Student: The target is a DUF2716 domain-containing protein from Streptomyces: MTTTRGQLEWLPEPGTFWHVEASLHFDAVLISRHLGLKVIEHLGDRCGAIICDAWSRMLFFLTPPDSTMGWDERETNACGPSTFVAVPPLGAPEHLLHWAREPDEERLFTEAEALRRAIRQTIAVTLGPRTEHFG

The starting nanobody, numbered sequentially like the target, is: EVQLVESGGGVVQPGGSLRLSCVASRIFSLGSLMAWYRQTPGNQRDWLATISYFGGTAYADSVKGRFTVSRDNAKNTVYLQMNSLRPEDTALYYCRDELTDYWGQGTLVTVSS

Here is the predicted structure of the unmutated complex.
Amino acid sequence: MTTTRGQLEWLPEPGTFWHVEASLHFDAVLISRHLGLKVIEHLGDRCGAIICDAWSRMLFFLTPPDSTMGWDERETNACGPSTFVAVPPLGAPEHLLHWAREPDEERLFTEAEALRRAIRQTIAVTLGPRTEHFG
Amino acid sequence: EVQLVESGGGVVQPGGSLRLSCVASRIFSLGSLMAWYRQTPGNQRDWLATISYFGGTAYADSVKGRFTVSRDNAKNTVYLQMNSLRPEDTALYYCRDELTDYWGQGTLVTVSS
Repeated sequence: MTTTRGQLEWLPEPGTFWHVEASLHFDAVLISRHLGLKVIEHLGDRCGAIICDAWSRMLFFLTPPDSTMGWDERETNACGPSTFVAVPPLGAPEHLLHWAREPDEERLFTEAEALRRAIRQTIAVTLGPRTEHFG
Repeated sequence: EVQLVESGGGVVQPGGSLRLSCVASRIFSLGSLMAWYRQTPGNQRDWLATISYFGGTAYADSVKGRFTVSRDNAKNTVYLQMNSLRPEDTALYYCRDELTDYWGQGTLVTVSS
């Protein structure tokens, strides 16, 4: 694909999985795979790399380092300082931890505010108008 | 490097219970999969149970309903609660980090009358 994966020091060697400390190279936002697939649709071309935990049915949206401070969106969890994230190698099997969207030098991260908006839109459509208060 | 240390093995009567622990040398990663295996002499290690960081579990048919895997991420520990133990459960029990293929050294469980 590109030389980006050779430049990312936190991307595992082929065939290996790494435990990577968050906040050093990225933060992450976790959401169920069901909701996360819809979030991807709302993000469109703004969507960065995404790890899929097929076993747990969770998506990890990679965001810029330190971008999840104060994160409080419903149905999500943030990974920042004092956490570790399991990172799959490129080409990992889809039944394990794998890349739903591989790292790309043009769009490595989903920006936190864009992600927040996409999540809110997804929740409003999926869970109904109660996630958006009457205005 | 992650080190895994099992404990809690011992000798127990048939029908008895034991709780095994597996302590990791550092914080579990989100996305980690931890598992319990067991091995008898001359045989391959048999998978027993897997638990995700988020608490999802799966069990081998041979132990389903008798064994319960759980985890305490704050203590970097995974547990295997073993109930209704049988002589065929006698084995060396191992904890494994499924993604990175690290194994503990094992803890021995003996079920004898």

All structures here are modelled, so every effect on binding is a prediction rather than a measurement.

What happens when the binder's phenylalanine 28 goes to tryptophan and glycine 31 to alanine?

Tutor: Computed binding goes down sharply. In CDR1, either ring at 28 only grazes target Phe84. Ala31 presses against target Phe60 and Leu97, but binder Leu30 loses its contact with target Leu30 and its backbone hydrogen bond to target Ala86. Added bulk may displace the loop.

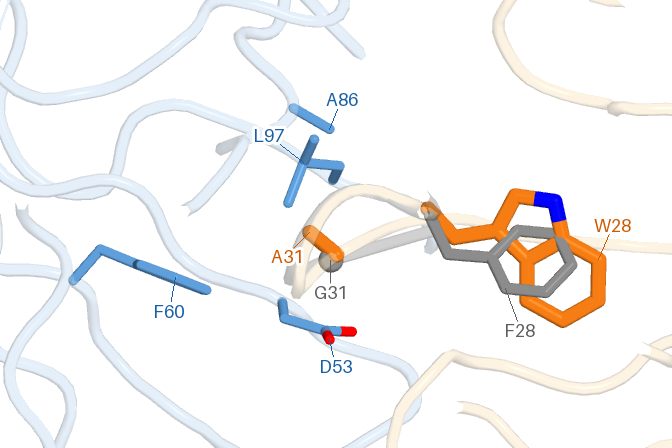
Glycine 31 to alanine and phenylalanine 28 to tryptophan, with old side chains gray, new ones orange, and target Asp53, Phe60, Ala86 and Leu97 blue. Dashes in these pictures mark polar contacts in a single prediction; the text goes by what most predictions agree on, which may be fewer bonds.

Student: What about arginine 26 to tyrosine with leucine 99 to valine?

Tutor: Computed binding goes down. Tyr26 settles against target His19, but in CDR3 the shorter Val99 keeps target Phe17 while losing target Leu97. Binder Leu30's backbone bond to target Ala86 disappears again.

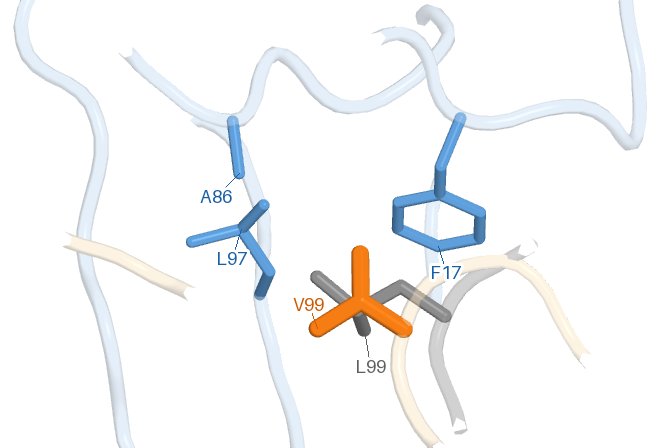
Leucine 99 to valine, near target Phe17, Ala86 and Leu97.

Student: And leucine 99 to valine with threonine 100 to isoleucine?

Tutor: This candidate also lowers computed binding. Val99 trades target Leu97 for target His19 and Ala86, while Ile100 keeps target His19 but loses Phe17. The same backbone bond breaks. Both valine candidates suggest that leucine's reach matters, though neither isolates it.

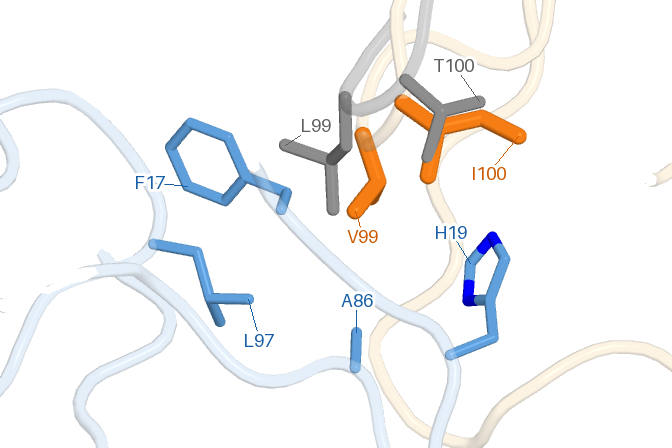
Leucine 99 to valine and threonine 100 to isoleucine, near target Phe17, His19, Ala86 and Leu97.

Student: Phenylalanine 28 to leucine with tyrosine 53 to phenylalanine?

Tutor: Computed binding falls steeply. Position 28 loses its faint touch on target Phe84, and binder Leu30 loses target Phe60. Position 53, in CDR2, has no stable target contact either way, so the damage may be indirect.

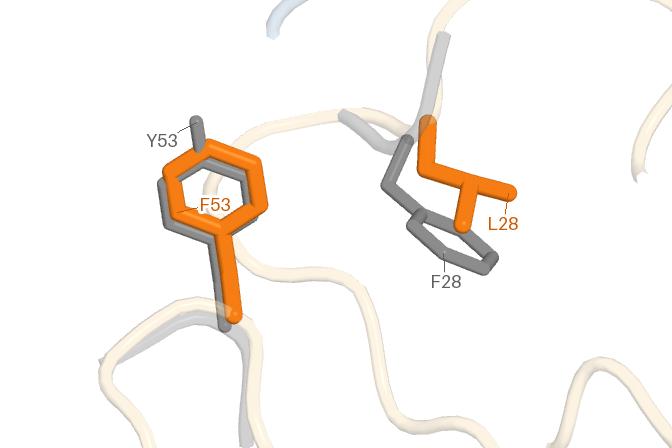
Phenylalanine 28 to leucine and tyrosine 53 to phenylalanine, with no target residue close enough to draw.

Student: What does phenylalanine 28 to leucine do alone?

Tutor: Computed binding goes down, though less than with the pair. Only the light contact with target Phe84 vanishes, which explains little. Perhaps Phe28 supports the shape of CDR1.

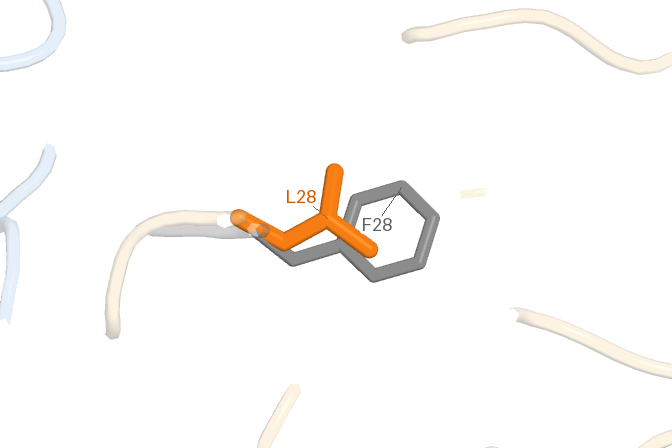
Phenylalanine 28 to leucine, with no target residue near enough to show.

Student: Threonine 57 to valine?

Tutor: Computed binding stays about level. These similarly sized side chains both just brush target Trp55, so the hydroxyl seems unimportant. The starting nanobody remains the working design.

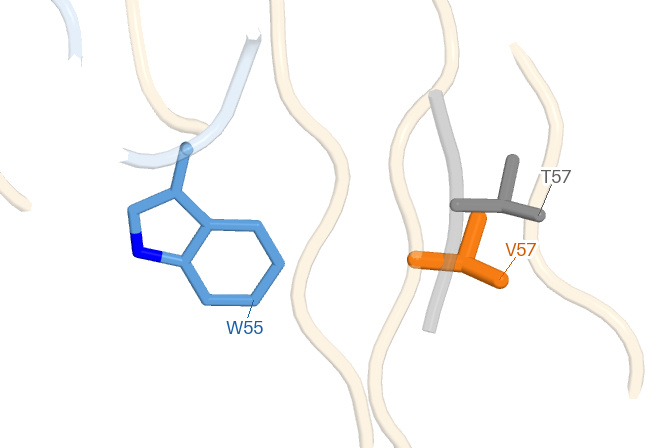
Threonine 57 to valine, beside target Trp55.

Student: How about leucine 30 to glutamine with glycine 31 to tyrosine?

Tutor: Computed binding drops sharply, and the candidate cannot be placed reliably. Binder Leu30 normally sits against target Leu30, Phe60 and Cys79, its backbone hydrogen-bonded to those of target Phe84 and Ala86. A polar amide may suit that greasy patch poorly, and tyrosine may not fit where glycine does.

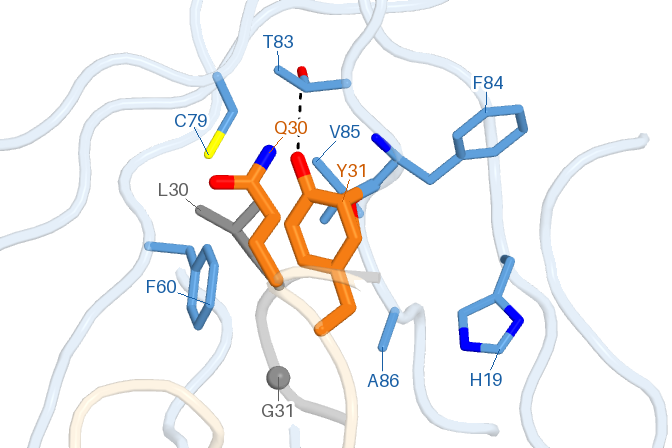
Leucine 30 to glutamine and glycine 31 to tyrosine, with target Phe60, Cys79, Phe84 and Ala86.

Student: Serine 29 to glutamate with glycine 31 to phenylalanine?

Tutor: Again computed binding goes far down, leaving no trustworthy pose. In the working design, Ser29 hydrogen-bonds to target His19 and nestles against target Phe84, Val85 and Ala86, while Gly31 skims target Asp53, Phe60 and Ala86. Either enlargement could cause crowding.

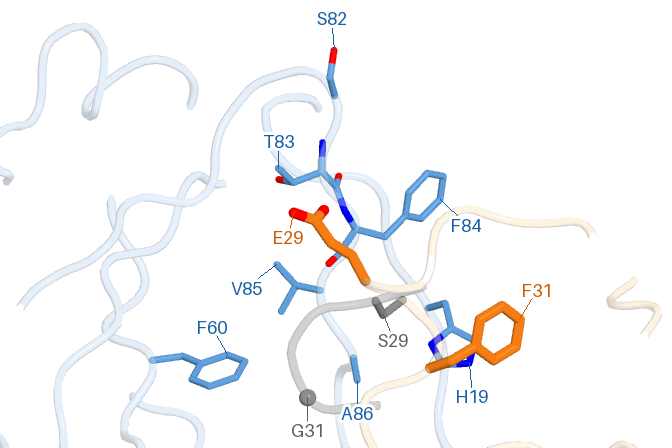
Serine 29 to glutamate and glycine 31 to phenylalanine, overlaid on the earlier pose near target His19, Phe60, Phe84 and Ala86.

Student: Glycine 56 to lysine with threonine 100 to alanine?

Tutor: Computed binding goes up, making this the working design. Where glycine hardly reaches target Trp55, Lys56 lies against it and adds a backbone hydrogen bond, despite the like charge of target Arg57 nearby. Ala100 keeps target His19 and gives up Phe17. The Trp55 contact may explain the gain, but the edits are not separated.

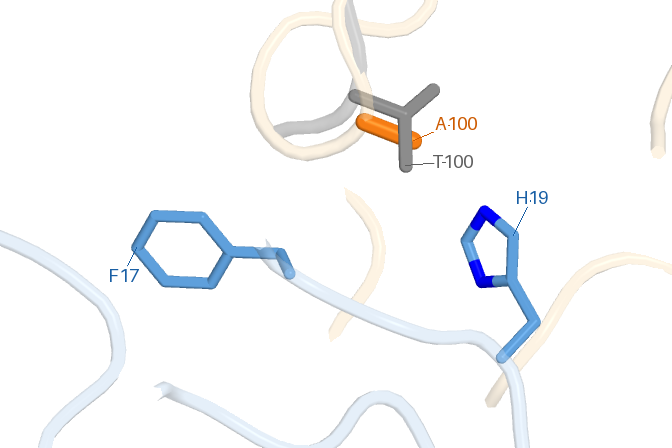
Threonine 100 to alanine, near target Phe17 and His19.

Student: Arginine 26 to threonine with phenylalanine 28 to leucine?

Tutor: There is a large fall in computed binding. In the working design Arg26 rests on target Phe84 and Phe28 grazes it, whereas neither replacement holds a steady contact. Leu28 is already unfavorable alone, and shortening residue 26 may add to the cost.

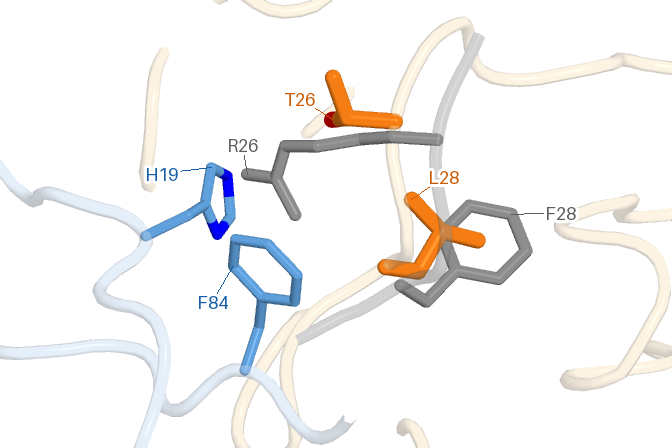
Arginine 26 to threonine and phenylalanine 28 to leucine, near target His19 and Phe84.

Student: Leucine 30 to valine with threonine 57 to isoleucine?

Tutor: Computed binding rises, and both edits join the working design. Val30 keeps target Leu30, Phe60 and the backbone bonds, and restores the contact with target Cys79 that the previous working design lacks. Ile57 gains a light touch on target Trp55. Valine's liking for extended backbones might favor the pairing, although either edit could be responsible.

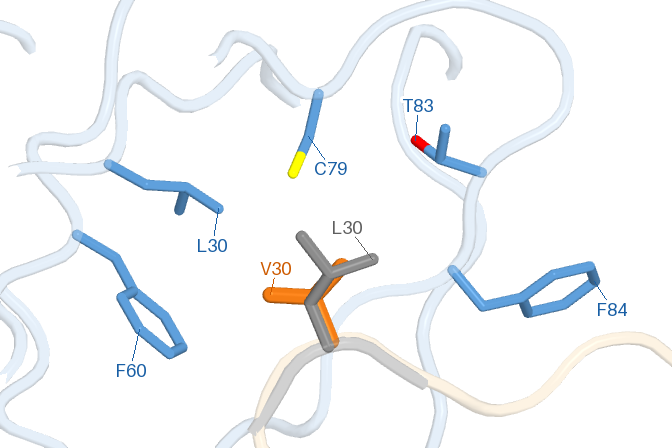
Leucine 30 to valine, among target Leu30, Phe60, Cys79 and Phe84.

Student: Serine 32 to methionine with leucine 99 to tryptophan?

Tutor: This pair sends computed binding down. Met32 reaches target His19, and Trp99 adds target Leu96 to Phe17 and Leu97. However, binder Ser52 slips off target Trp55, and binder Ala100 off target His19. The larger residues may win contacts at the expense of existing ones.

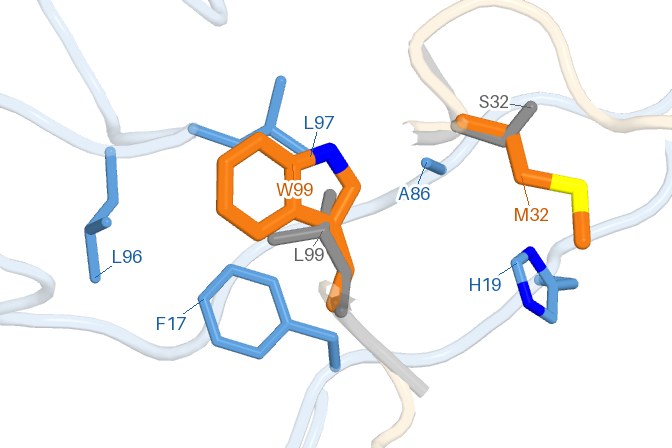
Leucine 99 to tryptophan and serine 32 to methionine, near target Phe17, His19, Leu96 and Leu97.

Student: Serine 29 to histidine with serine 52 to isoleucine?

Tutor: Computed binding plunges, and no dependable placement emerges. The edits remove hydroxyls that bond to target His19 and Ser56, respectively, and add bulk at close contacts. Crowding or lost bonding could be to blame.

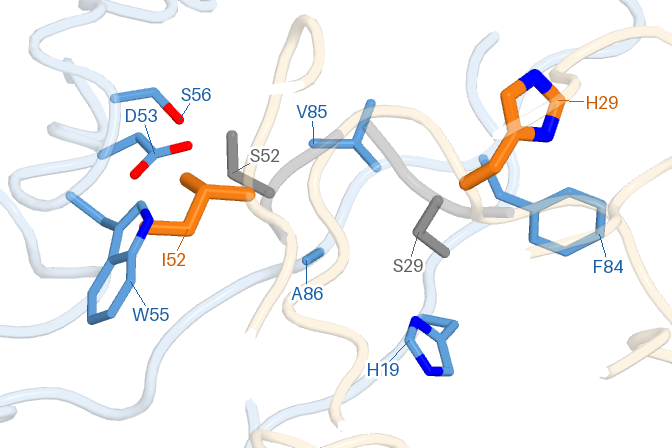
Serine 29 to histidine and serine 52 to isoleucine, overlaid on the earlier pose near target His19, Trp55, Ser56 and Phe84.

Student: Isoleucine 27 to valine with leucine 99 to proline?

Tutor: Computed binding goes down. Val27 keeps target Phe84 but loses Thr83, and Pro99 keeps target Phe17 but loses Leu97. Shorter reach is a plausible cause, and proline may also constrain CDR3.

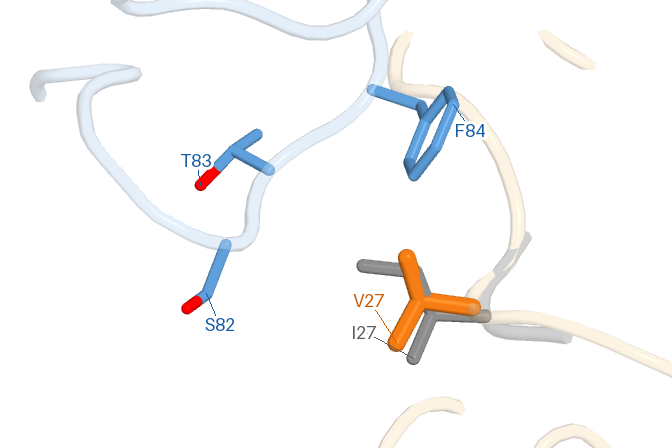
Isoleucine 27 to valine, near target Ser82, Thr83 and Phe84.

Student: Serine 29 to alanine?

Tutor: Computed binding goes up, and the working design takes this edit. Ala29 gives up the hydrogen bond to target His19 yet still fits against target His19, Phe84, Val85 and Ala86. Binder Arg26 now bonds to that histidine, while binder Ser52 loses its contact with target Trp55. Small size apparently matters more at 29 than the hydroxyl.

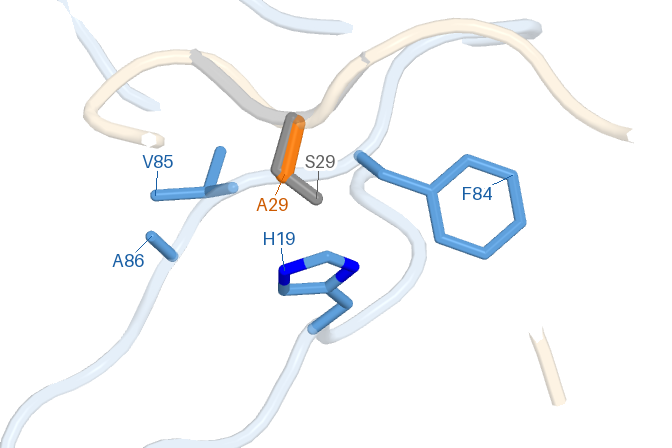
Serine 29 to alanine, beside target His19, Phe84, Val85 and Ala86.

Student: Isoleucine 57 to aspartate with alanine 58 to glycine?

Tutor: Computed binding is essentially unchanged, and the working design stays as it is. Residue 57 only skims target Trp55 either way, and Gly58 loosens alanine's contact with that ring. This edge seems tolerant.

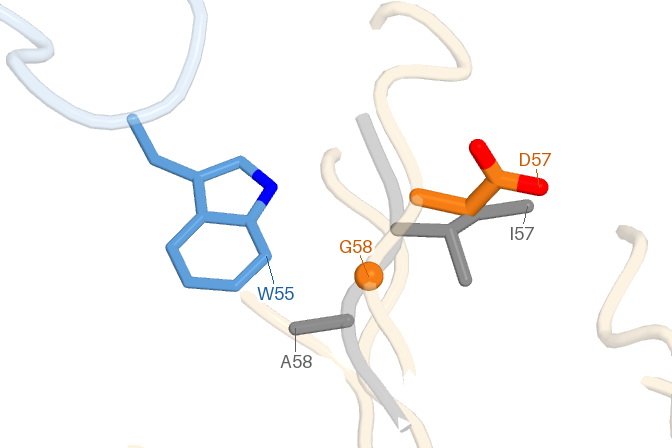
Alanine 58 to glycine and isoleucine 57 to aspartate, beside target Trp55.

Student: Phenylalanine 54 to tryptophan?

Tutor: That lowers computed binding. Both rings meet target Leu30, Ser56 and Met58, but tryptophan loses target Phe60. The larger ring probably seats less well in this mostly hydrophobic patch.

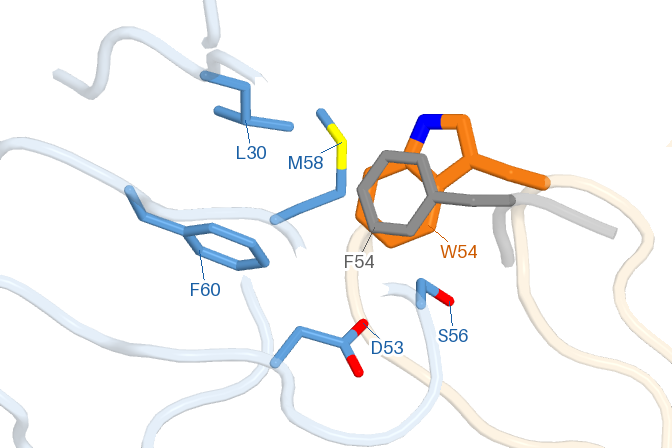
Phenylalanine 54 to tryptophan, among target Leu30, Ser56, Met58 and Phe60.

Student: Which design comes out best overall?

Tutor: The one carrying serine 29 to alanine, leucine 30 to valine, glycine 56 to lysine, threonine 57 to isoleucine and threonine 100 to alanine. Its computed binding is far above the start's, and its interface is confidently predicted: EVQLVESGGGVVQPGGSLRLSCVASRIFAVGSLMAWYRQTPGNQRDWLATISYFGKIAYADSVKGRFTVSRDNAKNTVYLQMNSLRPEDTALYYCRDELADYWGQGTLVTVSS

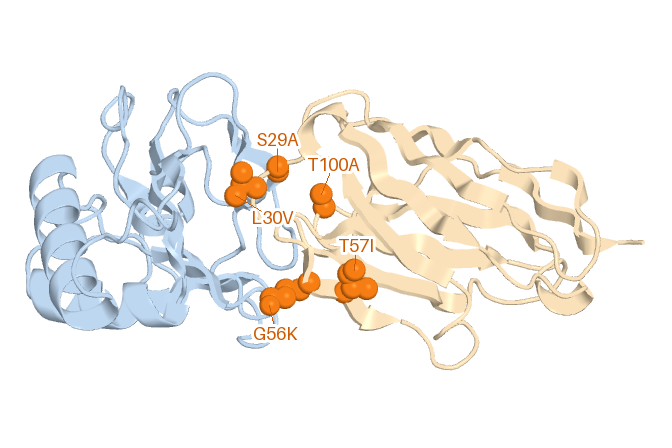
The final complex, with the target pale blue, the binder pale orange and changed side chains as orange spheres.

Student: So what does this target want from a binder?

Tutor: The predictions favor a close-fitting CDR1: a small residue at 29, and a compact hydrophobic one at 30 that meets target Leu30, Phe60 and Cys79 while pairing backbones with target Phe84 and Ala86. They also favor retaining binder Arg26, Ile27, Phe28 and Gly31, though among these only Phe28 is tested alone.

In CDR2, they favor Phe54 against the hydrophobic patch, Ser52 bonding to target Ser56, and Lys56 joining binder Leu33 and Thr50 around target Trp55. In CDR3, they favor Leu99 spanning target Phe17 and Leu97, with binder Asp97 hydrogen-bonding to target His19 and binder Ala100 resting against it.

They argue against bulk at 29 or 31, leucine at 28, tryptophan at 54, a polar residue at 30, and shrinking or enlarging Leu99, although most of these warnings rest on paired edits.